Fitting a nanobody to an anti-sigma factor antagonist

A strand edge beside a helix poses a mixed chemical problem: backbone groups need hydrogen-bond partners, greasy side chains need cover, and nearby charges must be accommodated. Our target, an anti-sigma factor antagonist from an Acidobacteriota bacterium, presents such a site. All structures and binding outcomes here are computed, not measured.

Target sequence: MGLQISIRESADVTILDLQGKATIGVDGDLLSVQLKKLVAKGVRKLLLNLEDVTQLDSSGISAVVGTYVSLSRQGGSLKLLCPGGRVHDVLRVIRLADFIPTFENETQALASFRPQGYAAKP

Starting nanobody: QVQLVESGGGLVQAGGSLRLSCAVSGRTFLPFSMGWFRQAPGKEREFVATIEVLDDSTLYADSVKGRFTISRDTAKNMVFLQMNSLKIEDTALYYCAVRGTISVGSGRDSSEYDYWGQGTQVTVSS

In silico complex, binder last:
Amino acid sequence: MGLQISIRESADVTILDLQGKATIGVDGDLLSVQLKKLVAKGVRKLLLNLEDVTQLDSSGISAVVGTYVSLSRQGGSLKLLCPGGRVHDVLRVIRLADFIPTFENETQALASFRPQGYAAKP
Amino acid sequence: QVQLVESGGGLVQAGGSLRLSCAVSGRTFLPFSMGWFRQAPGKEREFVATIEVLDDSTLYADSVKGRFTISRDTAKNMVFLQMNSLKIEDTALYYCAVRGTISVGSGRDSSEYDYWGQGTQVTVSS
């Protein structure tokens, strides 16, 4: 089975849960199209959950990077959730996590979209 | 969990109109597509219409094009089917369906839809 995508919302953050292969061809095209639709619809805070992604090639990476750039230009942000899954080491090797904020924990990732609170915030 | 509740079915004379509604509950869940299928007695469930939530694009079965209109209420997570110029052949149990997980597909196959309502009966009389 190729790529499957589902969407969740938490406050003003849109969460995209990906499962399977984000690779060149119809699956990479599916990912690219859905990301563009989300940005066009006005999504500005996007969390891409890679936990269940089994394969990520240059096509999938290009879709993610292109969306990151597009959101950044519009005052939004793209962040990654990758809790040590199958592509975690790939993200590190290709250095994607060096410029796209990447988190291992969903709660932490969601909190990062809010302005940093005061020191009293736990 | 996701729950779908259809309403608006009933008995109508041929040439008449009905508007079906479907309420989808599940605040943390955003469907990719919302649609309508129907099943007449002794027949397989067939695609009627679908609307994509992200860009509001629509698809219709050829048998209903120009007579039925699918729409949705973004704020209330509802989908509607306006059925005009009804024919006896439109008599069926109408199901609301939601595509919560998307993969490569046309949006016309019932297997692409994760969640289903119980259906609302539409009966068109001569």

Numbering runs sequentially along each chain, not by an antibody scheme. Every change is made in the binder, on the best design so far, called the template.

The first trial examines Leu30Lys + Ser103Gly. Binder Leu30, in CDR1, forms a backbone hydrogen bond with target Ile7 and packs against Ile7 and Glu9; Ser103, in CDR3, only grazes the target. Predicted binding is diminished, so the template stays. No reliable pose emerges, though a charge beside greasy Ile7 or a floppier CDR3 could be responsible.

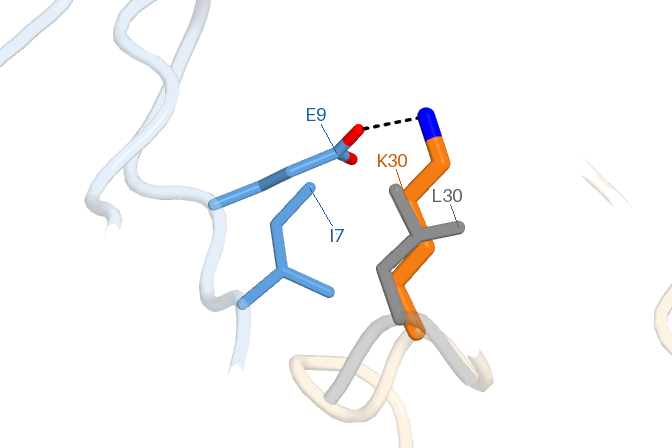
Leu30Lys near target Ile7 and Glu9, with the old side chain gray, the new one orange and target residues blue. Throughout, dashed lines are the polar contacts of just the one model drawn; some don't hold up in repeat predictions, and the text doesn't count them.

Next is Phe29Met + Ile102Leu. Phe29, in CDR1, brushes target Ile7, while Ile102, in CDR3, pairs its backbone with target Ile5 and packs on Ile5 and the target's Leu30. The bottom line is improved predicted binding, and both changes enter the template. Met29 still only brushes Ile7. Leu102 keeps the backbone bond and packs on target Leu30 and Gln34, perhaps fitting the helix better, though neither change is isolated.

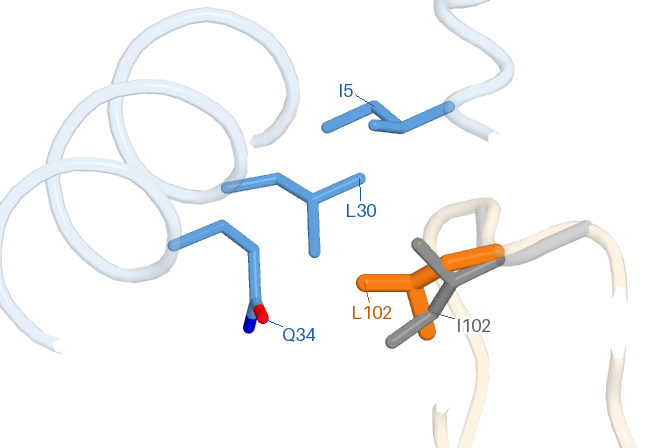
Ile102Leu with target Ile5, Leu30 and Gln34.

Phe32Trp + Leu54Phe enlarges two hydrophobic residues. Phe32, in CDR1, covers target Ile5, Ser6, Ile7 and Gln34; Leu54, in CDR2, rests on target Lys37, Leu38 and Lys41. So edited, the binder is expected to bind about as strongly, and the template stands. Trp32 hydrogen-bonds to the Ile5 backbone and reaches Leu16, while Phe54 trades Lys37 for Ile7 and retains Lys41. Gains and losses may cancel.

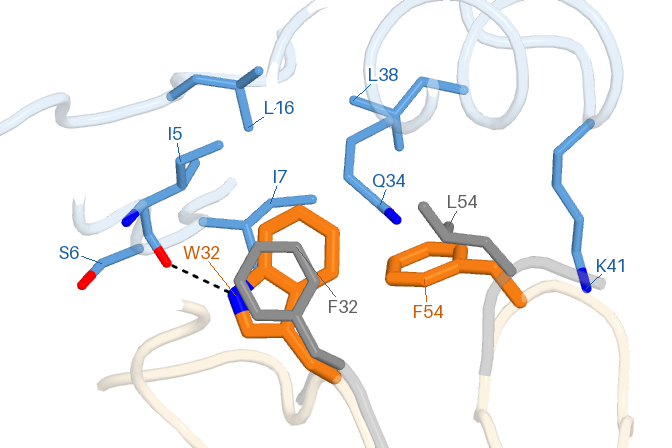
Phe32Trp + Leu54Phe with target residues including Ile5, Ile7, Leu16, Leu38 and Lys41.

Met29Tyr + Glu52Asp alters two loosely engaged residues: Met29 skims target Ile7, and Glu52, in CDR2, has no steady contact. Binding-wise, the modelled variant is improved, and it becomes the template. Tyr29 lies across target Ser6, Ile7 and Arg8, and in later models also hydrogen-bonds to Asp17. Asp52 forms a salt bridge with target Lys37. Both the broad ring and the shorter acid plausibly help.

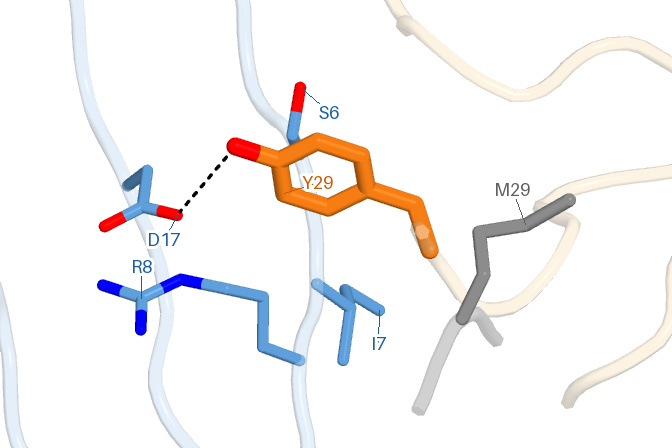
Met29Tyr with target Ser6, Ile7, Arg8 and Asp17.

Here Leu30Phe + Ser103Leu is examined. Binder Leu30 sits against target Ile7 and Glu9, and Ser103 lightly touches target Leu3, Gln4 and Leu30. Predicted binding is greatly diminished, and the pair is dropped. The complex cannot be placed with confidence; a ring at position 30 might disturb the backbone pairing, but Leu103 may share the blame.

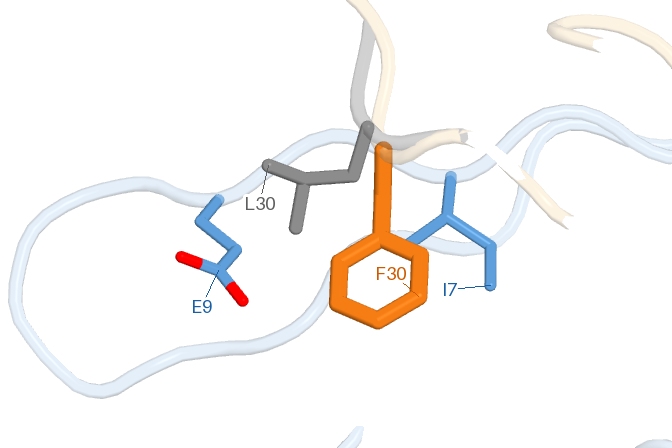
Leu30Phe near target Ile7 and Glu9.

Gly100Val stands alone, at a CDR3 residue that scarcely meets target Ile5 and Ser6. The bottom line is better computed binding, so Val100 is carried forward. Contacts do not explain this: valine touches just as lightly, and binder Val104 loses a contact with target Asp27. Replacing glycine may stiffen the loop in a useful shape.

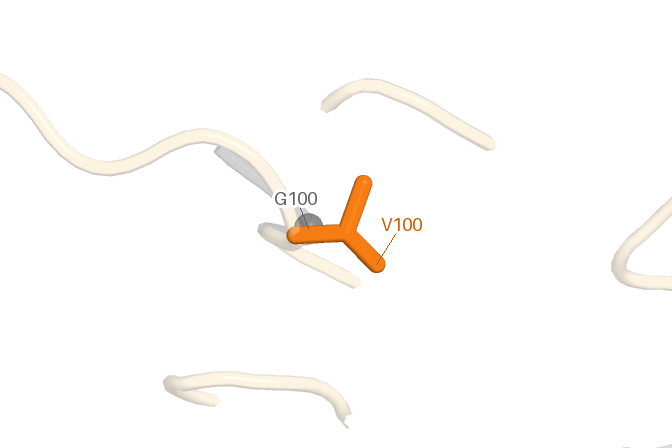
Gly100Val, with no target residue close enough to be drawn.

Leu30Thr + Ser33Ala pairs the residue on target Ile7 and Glu9 with a CDR1 neighbor that makes no lasting contact. With these changes the binder should, by prediction, bind about as strongly, and the template is unchanged. Thr30 keeps the backbone bond and packing with Ile7 but releases Glu9, suggesting that the Glu9 contact is dispensable. Ala33 remains unengaged.

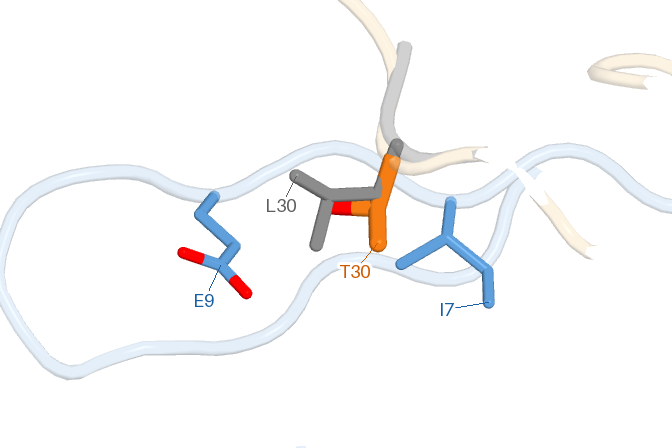
Leu30Thr with target Ile7 and Glu9.

Leu54Gly + Asp55Lys acts on CDR2, where Leu54 covers target Lys37, Leu38 and Lys41, and Asp55 makes a salt bridge with Lys37. In modelled binding the variant is severely impaired, and it is discarded. No dependable pose remains. Glycine removes hydrophobic cover and lysine puts a positive charge near Lys37; either could be costly.

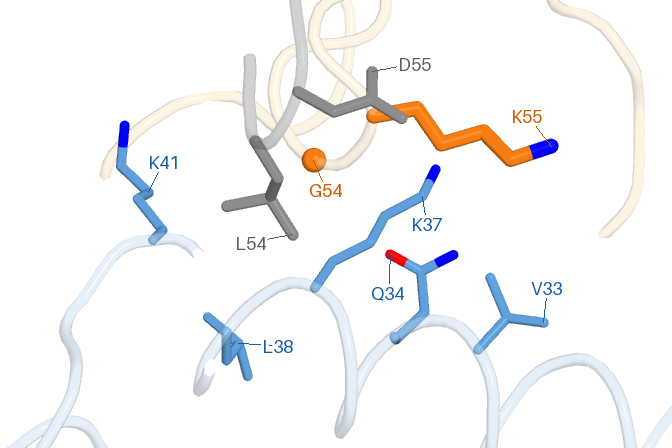
Leu54Gly + Asp55Lys laid onto the earlier design's pose, near target residues including Lys37, Leu38 and Lys41.

Now consider Tyr29Glu + Leu30Tyr. Tyr29 packs on target Ser6 and Arg8 and bonds to Asp17, while binder Leu30 pairs with target Ile7. Predicted binding is reduced, and the template holds. Glu29 finds no steady partner, despite the nearby Arg8. Tyr30 still packs on Ile7 and Glu9 but loses the backbone bond. Both losses probably weaken the hold on the strand.

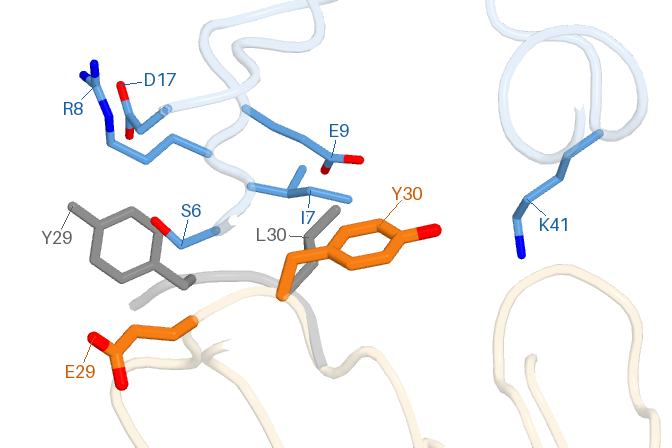
Tyr29Glu + Leu30Tyr with target residues including Ser6, Ile7, Arg8, Glu9 and Asp17.

Val53Ala + Thr101Asn spans two loops. Val53, in CDR2, hydrogen-bonds through its backbone to target Lys41, and Thr101, in CDR3, packs on target Gln4. The bottom line is much poorer predicted binding, so neither is kept. With no trustworthy pose, the cause is uncertain. Both old residues are beta-branched and may help hold their loops in shape.

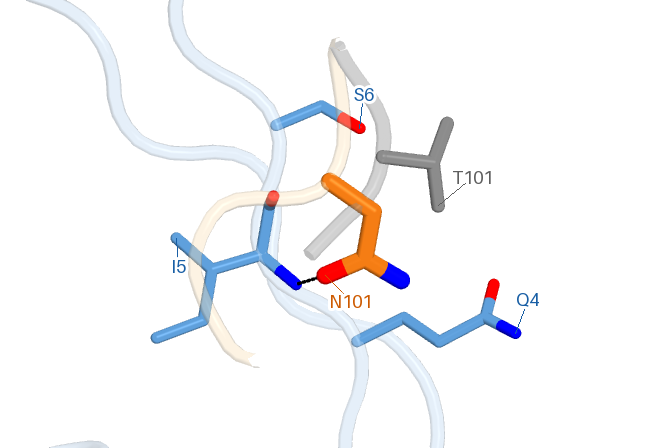
Thr101Asn near target Gln4, Ile5 and Ser6.

Leu30Thr now appears by itself, again replacing the leucine on target Ile7 and Glu9. The edited binder is expected to bind about as strongly, and leucine stays. Thr30 again preserves the Ile7 bond and packing, while binder Val104 regains target Asp27. A compact, strand-friendly side chain seems sufficient here.

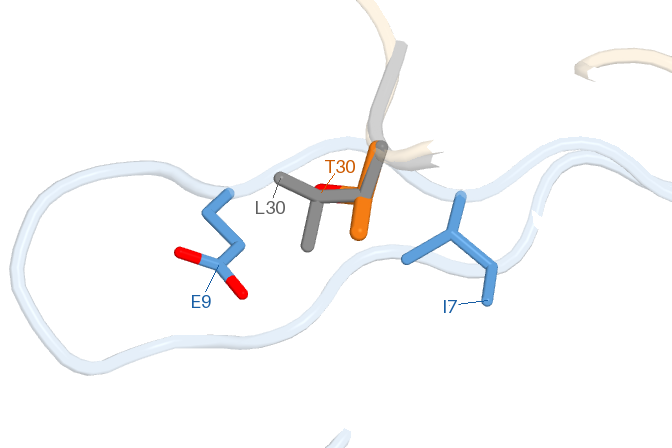
Leu30Thr as a single change, beside target Ile7 and Glu9.

Asp52Thr + Asp55Trp replaces the two binder acids that form salt bridges with target Lys37. Binding-wise, the variant is predicted to be badly impaired, and the template remains. Its placement on the target is unresolved. Leaving Lys37 without either acid is a likely cause, although the bulk of tryptophan may contribute.

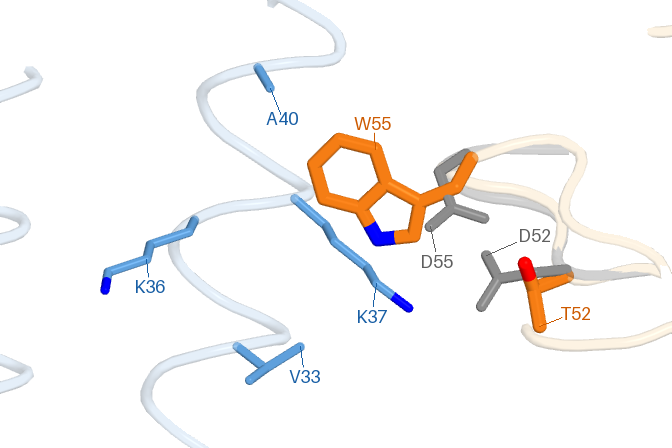
Asp52Thr + Asp55Trp laid onto the earlier design's pose, near target Val33, Lys36, Lys37 and Ala40.

Here Arg99Ile + Val104Ala is examined, both in CDR3. Arg99 has no steady target contact, and Val104 packs on target Val26 and Leu30. Predicted binding is enhanced, and this variant becomes the template. Ile99 is also unengaged and Ala104 retains only Val26, so contacts offer no explanation. The loop may settle better, or shedding a positive charge may suit this lysine-bearing site.

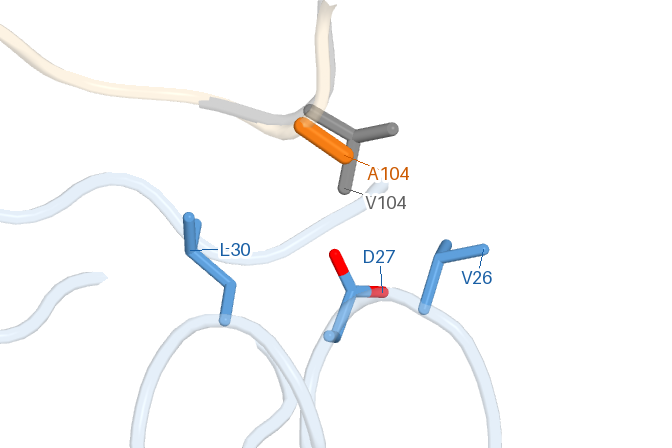
Val104Ala with target Val26, Asp27 and Leu30.

Leu54Phe + Asp55Asn revisits the leucine on target Lys37, Leu38 and Lys41 and the neighboring acid paired with Lys37. The bottom line is far poorer computed binding, and both are set aside. Phe54 packs on Ile7 and Leu38, leaving both lysines, and neutral Asn55 hardly reaches Lys37. Asparagine is nearly the size of aspartate, so the lost charge probably matters, alongside the shifted packing.

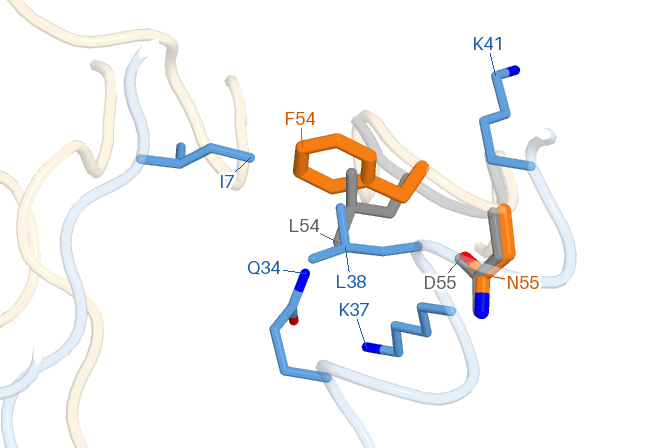
Leu54Phe + Asp55Asn with target Ile7, Gln34, Lys37, Leu38 and Lys41.

Val53Ile + Ser103Arg changes the residue whose backbone bonds to target Lys41 and the serine skimming target Leu3, Gln4 and Leu30. This binder is predicted to bind about as strongly, leaving the template in place. Ile53 loses the hydrogen bond, while Arg103 packs on Gln4. The effects may offset each other, or both may be minor.

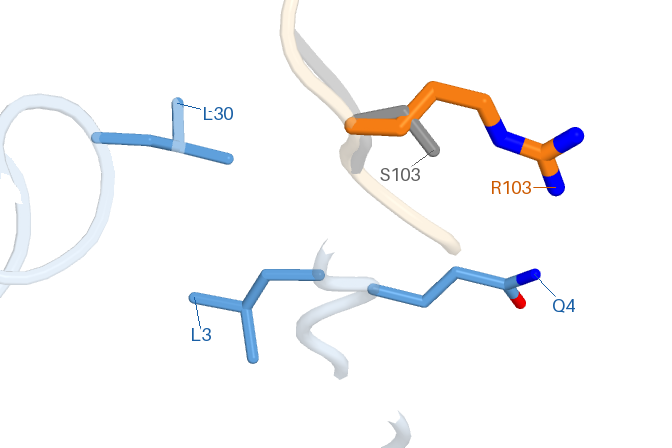
Ser103Arg with target Leu3, Gln4 and Leu30.

Leu54Phe + Ala104Asp replaces the leucine on target Lys37, Leu38 and Lys41 and the alanine on target Val26. In predicted binding the variant is impaired, and it is not adopted. Phe54 again leaves both lysines, Asp104 sets a charge against greasy Val26, and binder Tyr29 loses its bond to target Asp17. Phe54 kept Lys41 in the neutral trial with Trp32, so its cost may depend on its neighbors.

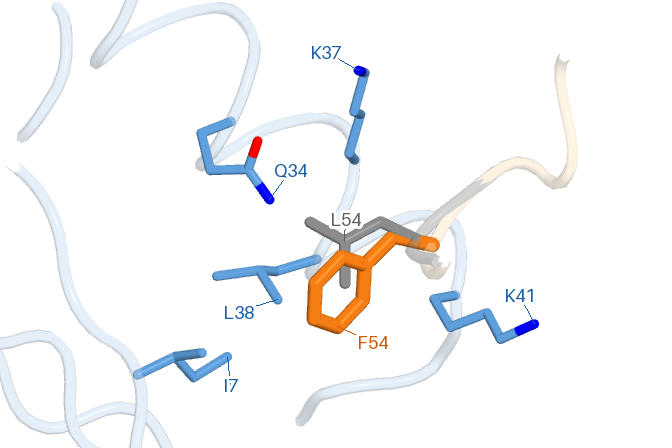
Leu54Phe with target Ile7, Gln34, Lys37, Leu38 and Lys41.

The best design carries Phe29Tyr + Glu52Asp + Arg99Ile + Gly100Val + Ile102Leu + Val104Ala. It is predicted to bind far better than the start, with a confidently modelled interface.

Final nanobody: QVQLVESGGGLVQAGGSLRLSCAVSGRTYLPFSMGWFRQAPGKEREFVATIDVLDDSTLYADSVKGRFTISRDTAKNMVFLQMNSLKIEDTALYYCAVIVTLSAGSGRDSSEYDYWGQGTQVTVSS

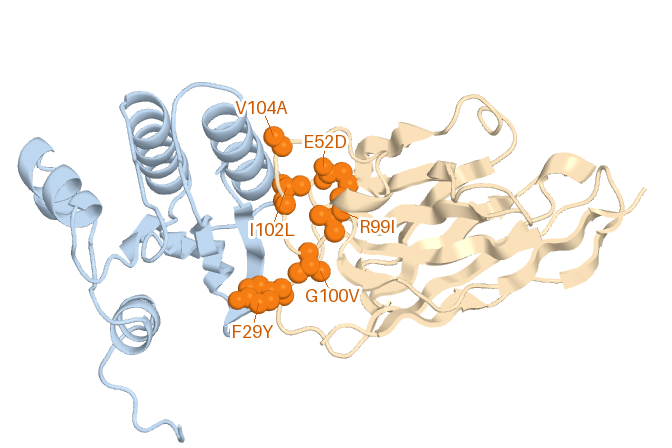
The final complex, with the target pale blue, the binder pale orange and side chains that differ from the start as orange spheres.

Along the target's strand, the predictions favor backbone pairing from binder positions 30 and 102 to Ile7 and Ile5, with leucine or threonine at 30 and leucine at 102. They favor aromatic rings at 29 and 32, especially a Tyr29 that reaches target Asp17. On the helix, they favor aspartates at 52 and 55 for target Lys37, and leucine at 54 over Lys37, Leu38 and Lys41. In CDR3, they favor Val100 and, tested only together, Ile99 with a small, nonpolar Ala104.

They disfavor variants that remove the acid at 55, put a ring or lysine at 30, introduce an acid at 29 or 104, strip away Leu54, or replace Val53 and Thr101 with alanine and asparagine; phenylalanine at 54 brings no predicted gain. These warnings all come from paired changes, so the blame on any one residue remains an inference.